Substitutions in an antibody Fv modelled against a DUF3795 domain-containing protein

A lone tryptophan marks the site on this DUF3795 domain-containing protein, a mostly helical surface mixing nonpolar side chains with lysines. All structures and binding effects described here are computed, not measured.

Target: MEENISFCGINCFSCPAYIAKSTNNNDLRIKTAKKWSSIGFEITPEQVNCDGCKNTDGILLLHCNDCKVRNCAMPKDIMTCAQCPDYSCEKLENLWKEIQTTEGKTNLDKIKQSFN

Starting Fv: VH: EVQLVESGGGLVQPGGSLRLSCAASGFTFSNSYMNWVRQAPGKGLEWVGEIKNKARGYTTHYAESVKGRFTISRDDSKNSLYLQMNSLKTEDTAVYYCARFPYYDPDSYSEDNYIDPWGQGTTVTVSS VL: DIVMTQTPLSLSVTPGQPASISCKSSQSLLHFAVFDALNWVLQKPGQSPQRLIYEASNLDSGVPDRFSGSGSGTDFTLKISRVEAEDVGVYYCMQTLNLPTFGQGTKLEIK

Folding the sequences together gives this model.
């Protein structure tokens, strides 16, 4: 698969935690931990690992178990929040703001447009 | 040591076809996503398209201005990138560069992100 | 598509004086709070493009330290502390957060 689009629209293949784990890149772990801790997301380099939030058998970032978007989407048996009738909801918008990226919205808008 | 060399440019009539080649050396070509960029005379740089690596299924993306007419391909065994240009128009007249850009994914994020290879360019002139 | 807007489009500088080029993007280039996917590229007269700066502020190997990049999110700046004759050419900002796009270019000349 060329992309790994999460429920919230993030391409997990482009996430620093996914990249650091899959490539075992400790310099990236250190850089990511420093940057995320500086904006209030306290994390150590050893914790910068993720197999993607849709993976139920892998390693997840600590916050994925408490992610409101993930916890909402998983029981609905949908591929992404673009398939949700309430798209784009407050949970999504709060998550995108918290992680400081526009990628999630862009990807889900494209997926929603492809339906019609 | 790090090098990209384009070839195959020339003069062609509107409606014609050309195939450009780009030979790579000095970096891990097979892991890299590769790009074509063009520059019309007196104009700025315009992205033409990309091709991803084997792990991403060699997926391609194109600028709207060339979609359906241009096809990017690669041969990892020859460290070579190709651009097949069909149904050429006068506005396709440009110098064509191959390049590697930084990408943030598990197969491309490496020390190769610190390398910026651009080729020397090959000129395509579409004129009657 | 992410639109990149450069100012000024043309710049004439006395040798030894500073120069500054602004680049604005239509959306944030900050990726996961870790990367600004913004690059600065120089095309000298008669040459192919070459990257000067990646991730907004990191100088490529061999680039003189009189060049610097700053900014984050949507607003970026390239500065040259003391312009030299070899610095003439066209400077482009380029984003690689999504399908790559370029600014219009800023032509730097010596007066």
């Amino acid at each position: 698969m060329e992309e790994n689009i999460s429920f919230c629209g993030i391409n997990c293949f482009s996430c620093p935690a996914y990249i650091a784990k899959s490539t075992n890149n400790n310099d990236l772990r250190i850089k990511t931990a420093k940057k995320w801790s500086s904006i209030g997301f306290e994390i150590t380099p050893e914790q910068v690992n993720c197999d993607g939030c849709k993976n139920t058998d892998g390693i997840l970032l600590l916050h994925c178990n408490d992610c409101k978007v993930r916890n909402c989407a998983m029981p609905k048996d949908i591929m992404t929040c673009a398939q949700c009738p309430d798209y784009s909801c407050e949970k999504l918008e709060n998550l995108w703001k918290e992680i400081q990226t526009t990628e999630g919205k862009t990807n889900l808008d494209k997926i929603k447009q492809s339906f019609n | 040591e790090v090098q990209l060399v384009e070839s195959g440019g020339g003069l062609v009539q509107p409606g014609g076809s050309l195939r450009l080649s780009c030979a790579a050396s000095g970096f891990t070509f097979s892991n890299s996503y590769m790009n074509w960029v063009r520059q019309a005379p007196g104009k700025g740089l315009e992205w033409v398209g990309e091709i991803k690596n084997k792990a991403r299924g060699y997926t391609t993306h194109y600028a709207e201005s060339v979609k359906g007419r241009f096809t990017i391909s690669r041969d990892d065994s020859k460290n070579s990138l190709y651009l097949q240009m069909n149904s050429l128009k006068t506005e396709d007249t440009a110098v064509y560069y191959c390049a590697r850009f930084p990408y943030y994914d598990p197969d491309s994020y490496s020390e190769d992100n610190y390398i910026d290879p651009w080729g020397q360019g090959t000129t395509v002139t579409v004129s009657s | 598509d992410i639109v990149m807007t450069q100012t000024p489009l043309s710049l004439s500088v006395t040798p030894g004086q500073p120069a500054s080029i602004s680049c604005k993007s239509s959306q944030s280039l900050l990726h996961f709070a870790v990367f600004d996917a913004l690059n600065w590229v120089l095309q000298k007269p008669g040459q192919s493009p070459q990257r000067l700066i990646y991730e907004a502020s990191n100088l490529d190997s061999g680039v003189p330290d009189r060049f610097s990049g700053s900014g984050s999110g949507t607003d970026f700046t390239l500065k040259i502390s003391r312009v030299e004759a070899e610095d003439v050419g066209v400077y482009y900002c380029m984003q690689t957060l999504n399908l790559p796009t370029f600014g219009q270019g800023t032509k730097l000349e010596i007066k």

Binder residues are prefixed HC (heavy chain) or LC (light chain) and numbered sequentially along each; unprefixed residues are the target's. Initially, CDR-L1 lies against S14, P16 and W36, CDR-L2 reaches K31, CDR-H3 covers F13, Y18, I19 and L28, and CDR-H2 meets E2. Each mutant is built on and compared with the baseline, the best design so far, which only an improvement replaces.

The binder is modified through LC F32P + HC Y104L, and its predicted affinity falls sharply. LC F32 normally rests against I10, S14, C15 and P16, its backbone hydrogen-bonded to W36, whereas HC Y104 only grazes F13, S14 and I19. The mutant has no reliable pose. Proline lacks both an aromatic ring and a backbone NH, a plausible cause, though neither substitution is isolated.

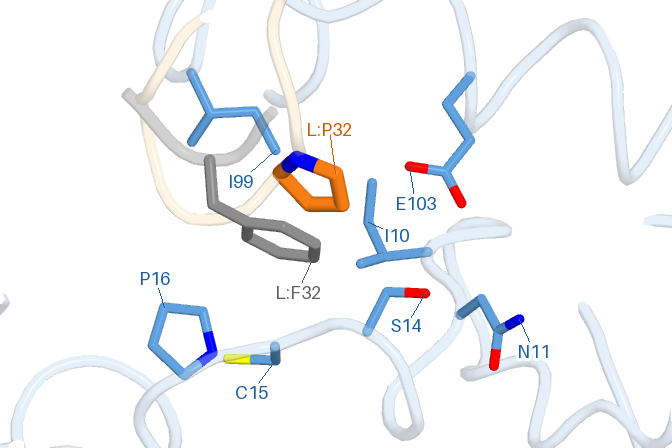
LC F32P, old side chain gray and new orange, with target residues including I10, S14, C15 and P16 in blue. Dashes in these pictures mark polar contacts in a single prediction; the text goes by what most predictions agree on, which may be fewer bonds.

With LC V34G in place, the modelled binder appears to underperform the baseline badly. The valine nestles among P16, K31, T32 and W36, and without it the Fv cannot be placed with confidence. Glycine probably empties this niche and loosens the loop.

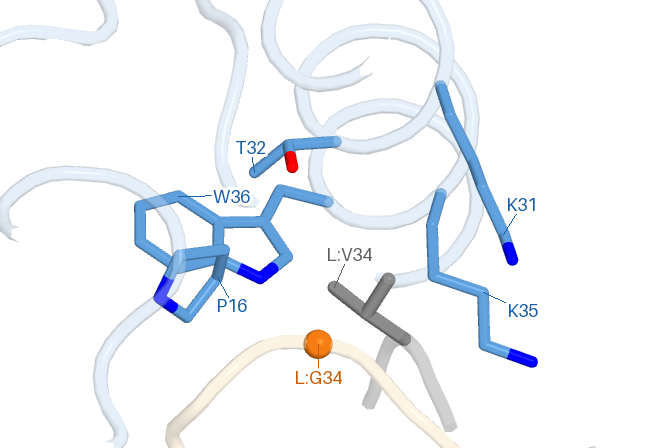
LC V34G with P16, K31, T32, K35 and W36.

Scoring LC H31S + LC F32L suggests poorer predicted binding, with an uncertain pose. LC H31 leans on S14 and hydrogen-bonds to its backbone. Serine may be too short to do likewise, or leucine may cover I10 and P16 less well than a flat ring.

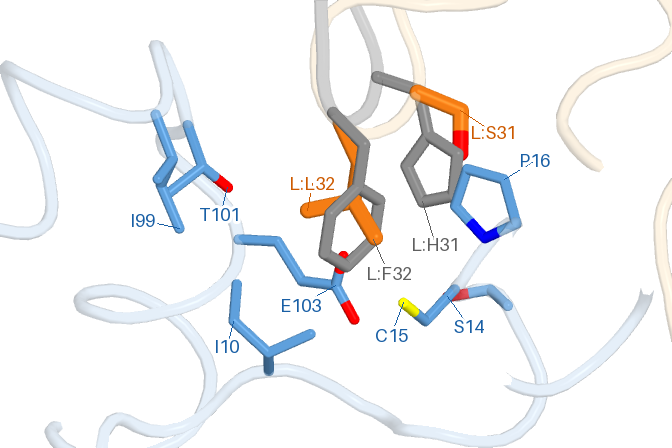
LC H31S + LC F32L with I10, S14, C15 and P16.

Within the binder, LC F32R + LC V34K greatly decreases computed affinity. Both nonpolar side chains flanking P16 become long cations, and no dependable pose emerges. Burying charge is probably costly here, especially beside K31.

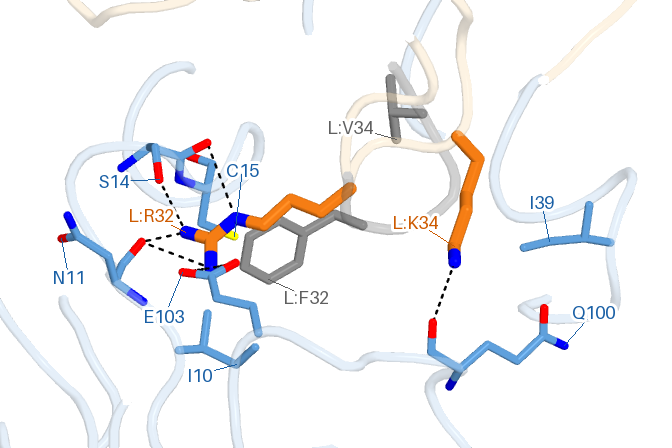
LC F32R + LC V34K with I10, S14, I39 and E103.

Predicted binding under HC D105V + HC P106D is roughly preserved. HC P106 sits against F13 and Y18, but its replacement merely brushes I19, and HC V105 loses the aspartate's faint contacts. HC Y109 leaves I19 and LC F35 leaves K31. New hydrogen bonds, from HC H61 to E2 and HC Y109 to K31, may offset the lost packing.

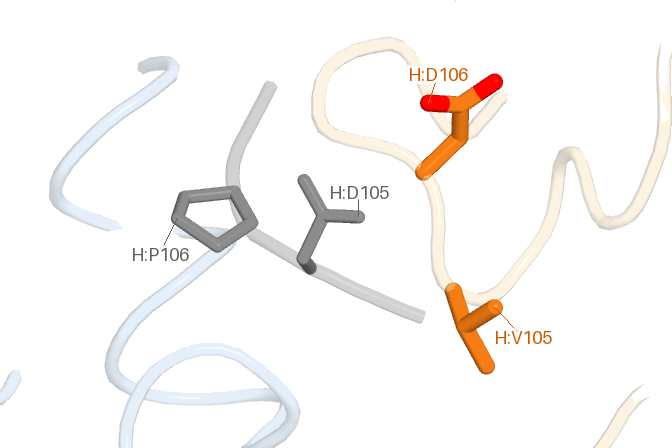
HC D105V + HC P106D, with the old binder overlaid on the new pose.

The HC E111P mutant, modelled with the target, is seemingly a stronger binder and becomes the baseline. Neither side chain steadily touches the target, so proline may act by shaping CDR-H3. HC P106 and LC F35 both gain packing against I19, while LC F35 leaves K31 and LC H31 loses its hydrogen bond to S14.

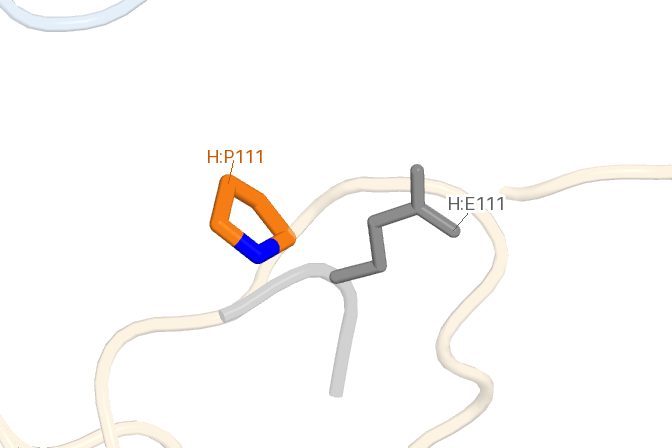
HC E111P, with no target residue near enough to draw.

LC F32T modifies the binder, and its expected affinity falls steeply. The ring spanning I10, S14, C15 and P16 gives way to a small polar group, leaving the pose unresolved. This single substitution shows that the phenylalanine itself matters, presumably for its broad nonpolar face.

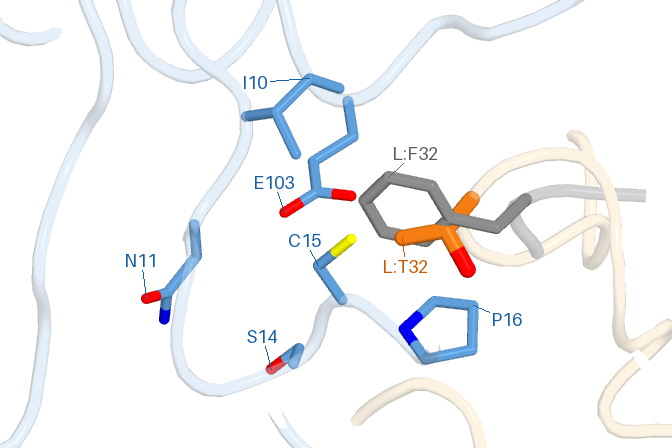
LC F32T with I10, N11, S14, C15 and P16.

With HC P106L + LC A33S in place, the binder is predicted to match the baseline. Leucine retains F13 and I19 and adds a backbone-to-backbone hydrogen bond with F13, but loses Y18. The serine, like the alanine, only skims K35, W36 and I39, now also I99 and Q100. LC H31 regains its S14 bond as LC F35 leaves I19, so gains and losses may cancel.

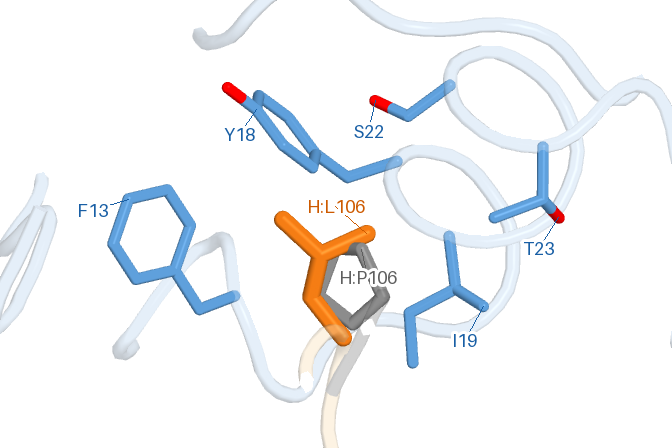
HC P106L with F13, Y18, I19, S22 and T23.

Scoring LC F32W + LC V34W predicts much poorer binding. The original pair fits around P16, with the valine also against K31, T32, K35 and W36; the mutant finds no convincing pose. Two indoles probably exceed the space available, despite being hydrophobic.

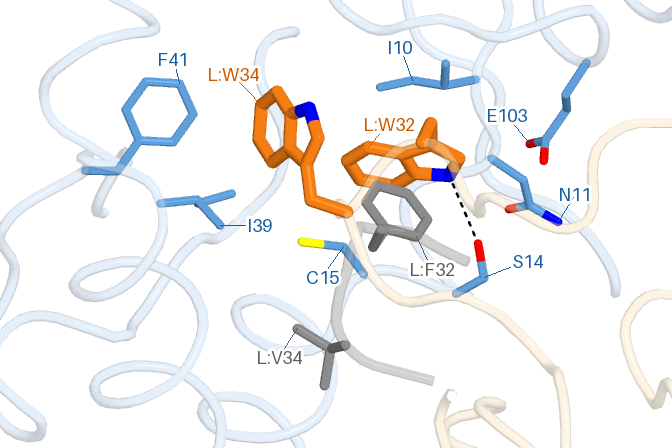
LC F32W + LC V34W with I10, S14, I39 and F41.

The HC D112E substitution leaves computed affinity essentially unaltered. The aspartate lies near the like-charged D27, whereas glutamate makes no lasting contact. Any repulsion relieved is apparently minor.

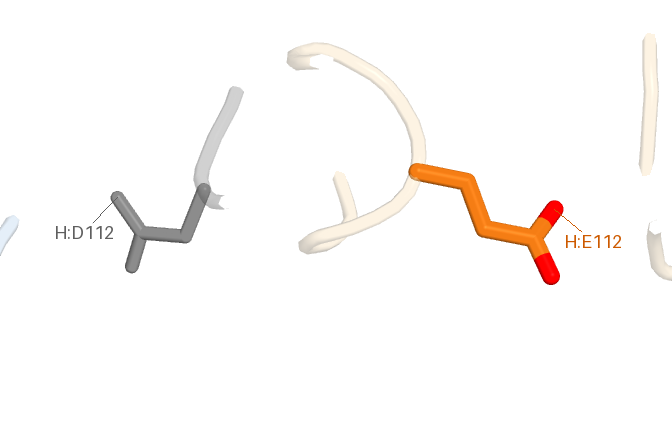
HC D112E, with the old binder overlaid on the new pose.

Modelled binding under HC D105S is preserved. The aspartate presses against F13, while the smaller serine just grazes F13 and I19, suggesting that neither this contact nor the charge contributes much.

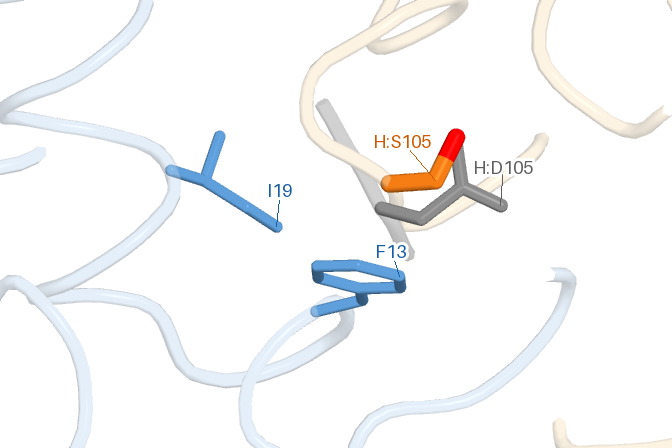
HC D105S with F13 and I19.

The HC D105K + LC F35V mutant is, as modelled, a far weaker binder, with no trustworthy pose. In the baseline, HC D105 meets F13 and LC F35 bridges P16, I19 and L28. Because HC D105 tolerates serine, the lost ring is the likelier cause, although the new positive charge may contribute.

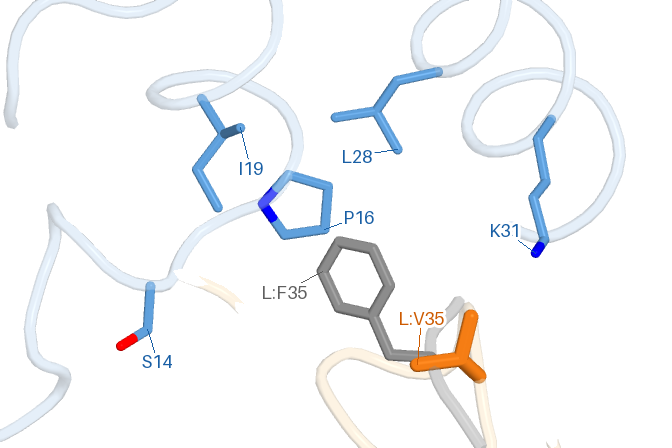
LC F35V with S14, P16, I19, L28 and K31.

The binder is altered through HC A55F + LC N58Y, and its predicted affinity falls. The phenylalanine hardly reaches M1, much like the alanine, and the tyrosine skims K31 and K35 where asparagine has no steady contact. These marginal contacts do not explain the loss.

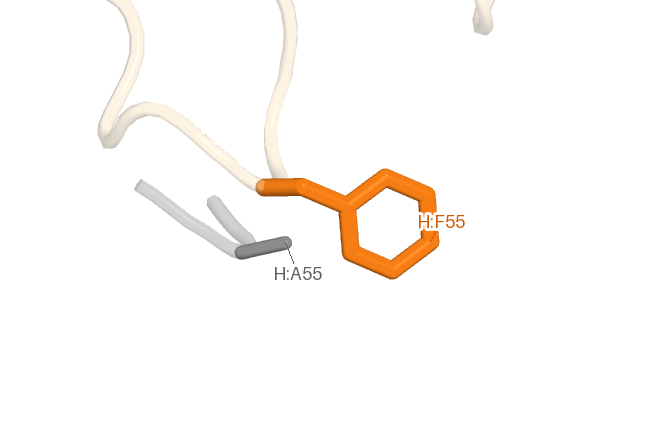
HC A55F, with no target residue near enough to draw.

With HC A55E + HC Y104P in place, the modelled binder appears to match the baseline. Glutamate trades a faint M1 contact for packing against the like-charged E2. Proline replaces the tyrosine's glancing contacts with a backbone hydrogen bond to S14, which may balance that repulsion.

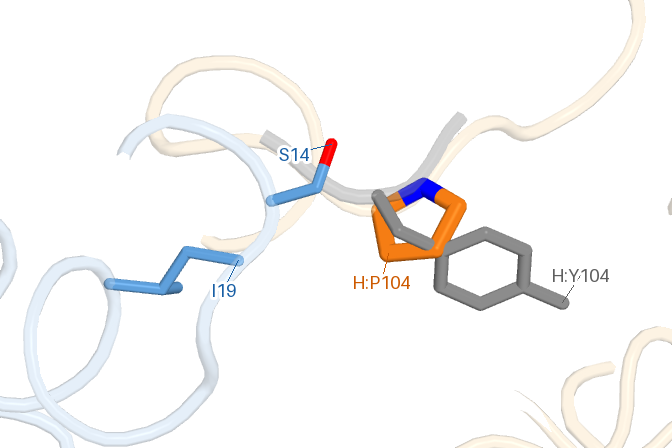
HC Y104P with S14 and I19.

Scoring LC E55V suggests far poorer predicted binding. The glutamate forms a salt bridge with K31, which the short, uncharged valine scarcely reaches. With nothing else substituted, losing this ion pair is the probable cause.

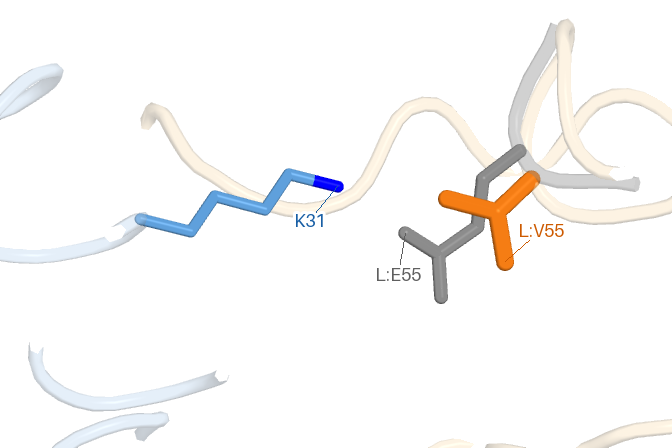
LC E55V with K31.

Within the binder, HC P106V + HC I115D increases computed affinity, and both substitutions enter the baseline. Valine keeps F13 and Y18, gives up I19 and, having the NH that proline lacks, forms a backbone-to-backbone hydrogen bond with F13. HC D105 also settles against S14. The earlier leucine makes the same bond without net gain, so the bond alone may not suffice. Neither HC I115 nor HC D115 steadily touches the target, but an indirect effect is possible, and the credit cannot be divided.

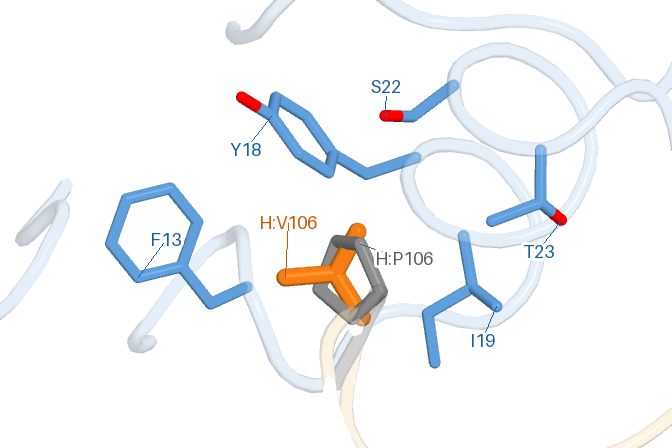
HC P106V with F13, Y18, I19, S22 and T23.

Predicted binding under HC V106Y + LC L99P is impaired. Tyrosine retains the valine's contacts and adds I19, while neither LC L99 nor LC P99 holds a target contact. HC R56 shifts its hydrogen bond from the M1 backbone to that of E2, and HC D105 exchanges packing on S14 for a hydrogen bond. These contacts leave the decline unexplained.

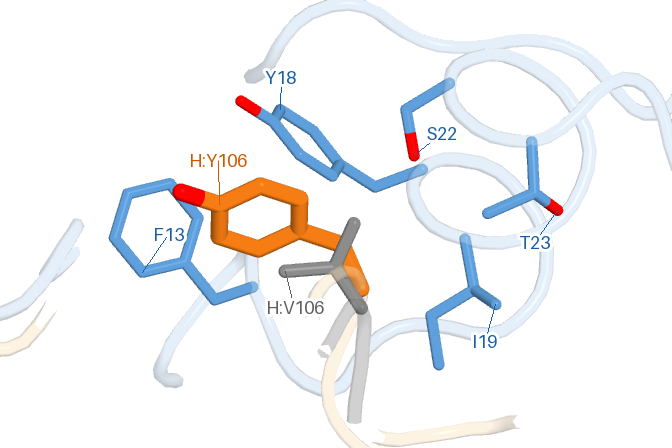
HC V106Y with F13, Y18, I19, S22 and T23.

The best design overall carries HC P106V + HC E111P + HC I115D. It is predicted to bind far better than the start, with moderate confidence in its interface.

Final Fv: VH: EVQLVESGGGLVQPGGSLRLSCAASGFTFSNSYMNWVRQAPGKGLEWVGEIKNKARGYTTHYAESVKGRFTISRDDSKNSLYLQMNSLKTEDTAVYYCARFPYYDVDSYSPDNYDDPWGQGTTVTVSS VL: DIVMTQTPLSLSVTPGQPASISCKSSQSLLHFAVFDALNWVLQKPGQSPQRLIYEASNLDSGVPDRFSGSGSGTDFTLKISRVEAEDVGVYYCMQTLNLPTFGQGTKLEIK

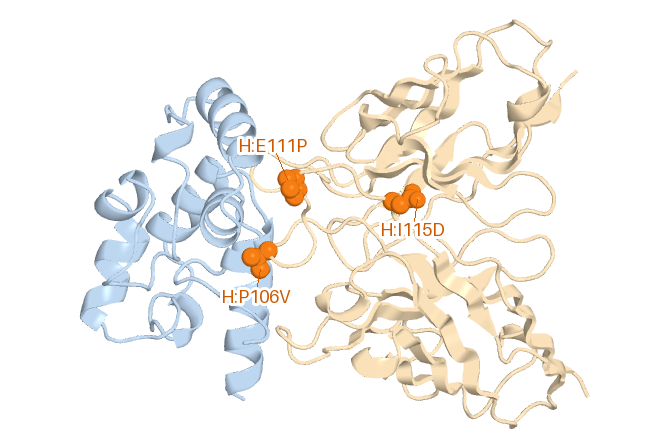
The final complex, target pale blue and binder pale orange, with side chains differing from the start as orange spheres.

The predictions favor a closely fitted nonpolar cluster around P16: phenyl rings at LC F32 and probably LC F35, and a compact branched side chain at LC V34 beside W36. They also favor an acid at LC E55 to pair with K31. In the best model, HC V106 covers F13 and Y18, HC Y109 covers I19 and L28, HC R56 bonds to the M1 backbone and LC H31 rests on S14, while HC P111 seems to help without steady contact. HC Y104, HC D105 and HC D112 tolerate some variation. The predictions argue against removing the acid opposite K31, and against shrinking, charging or greatly enlarging the side chains of the CDR-L1 cluster.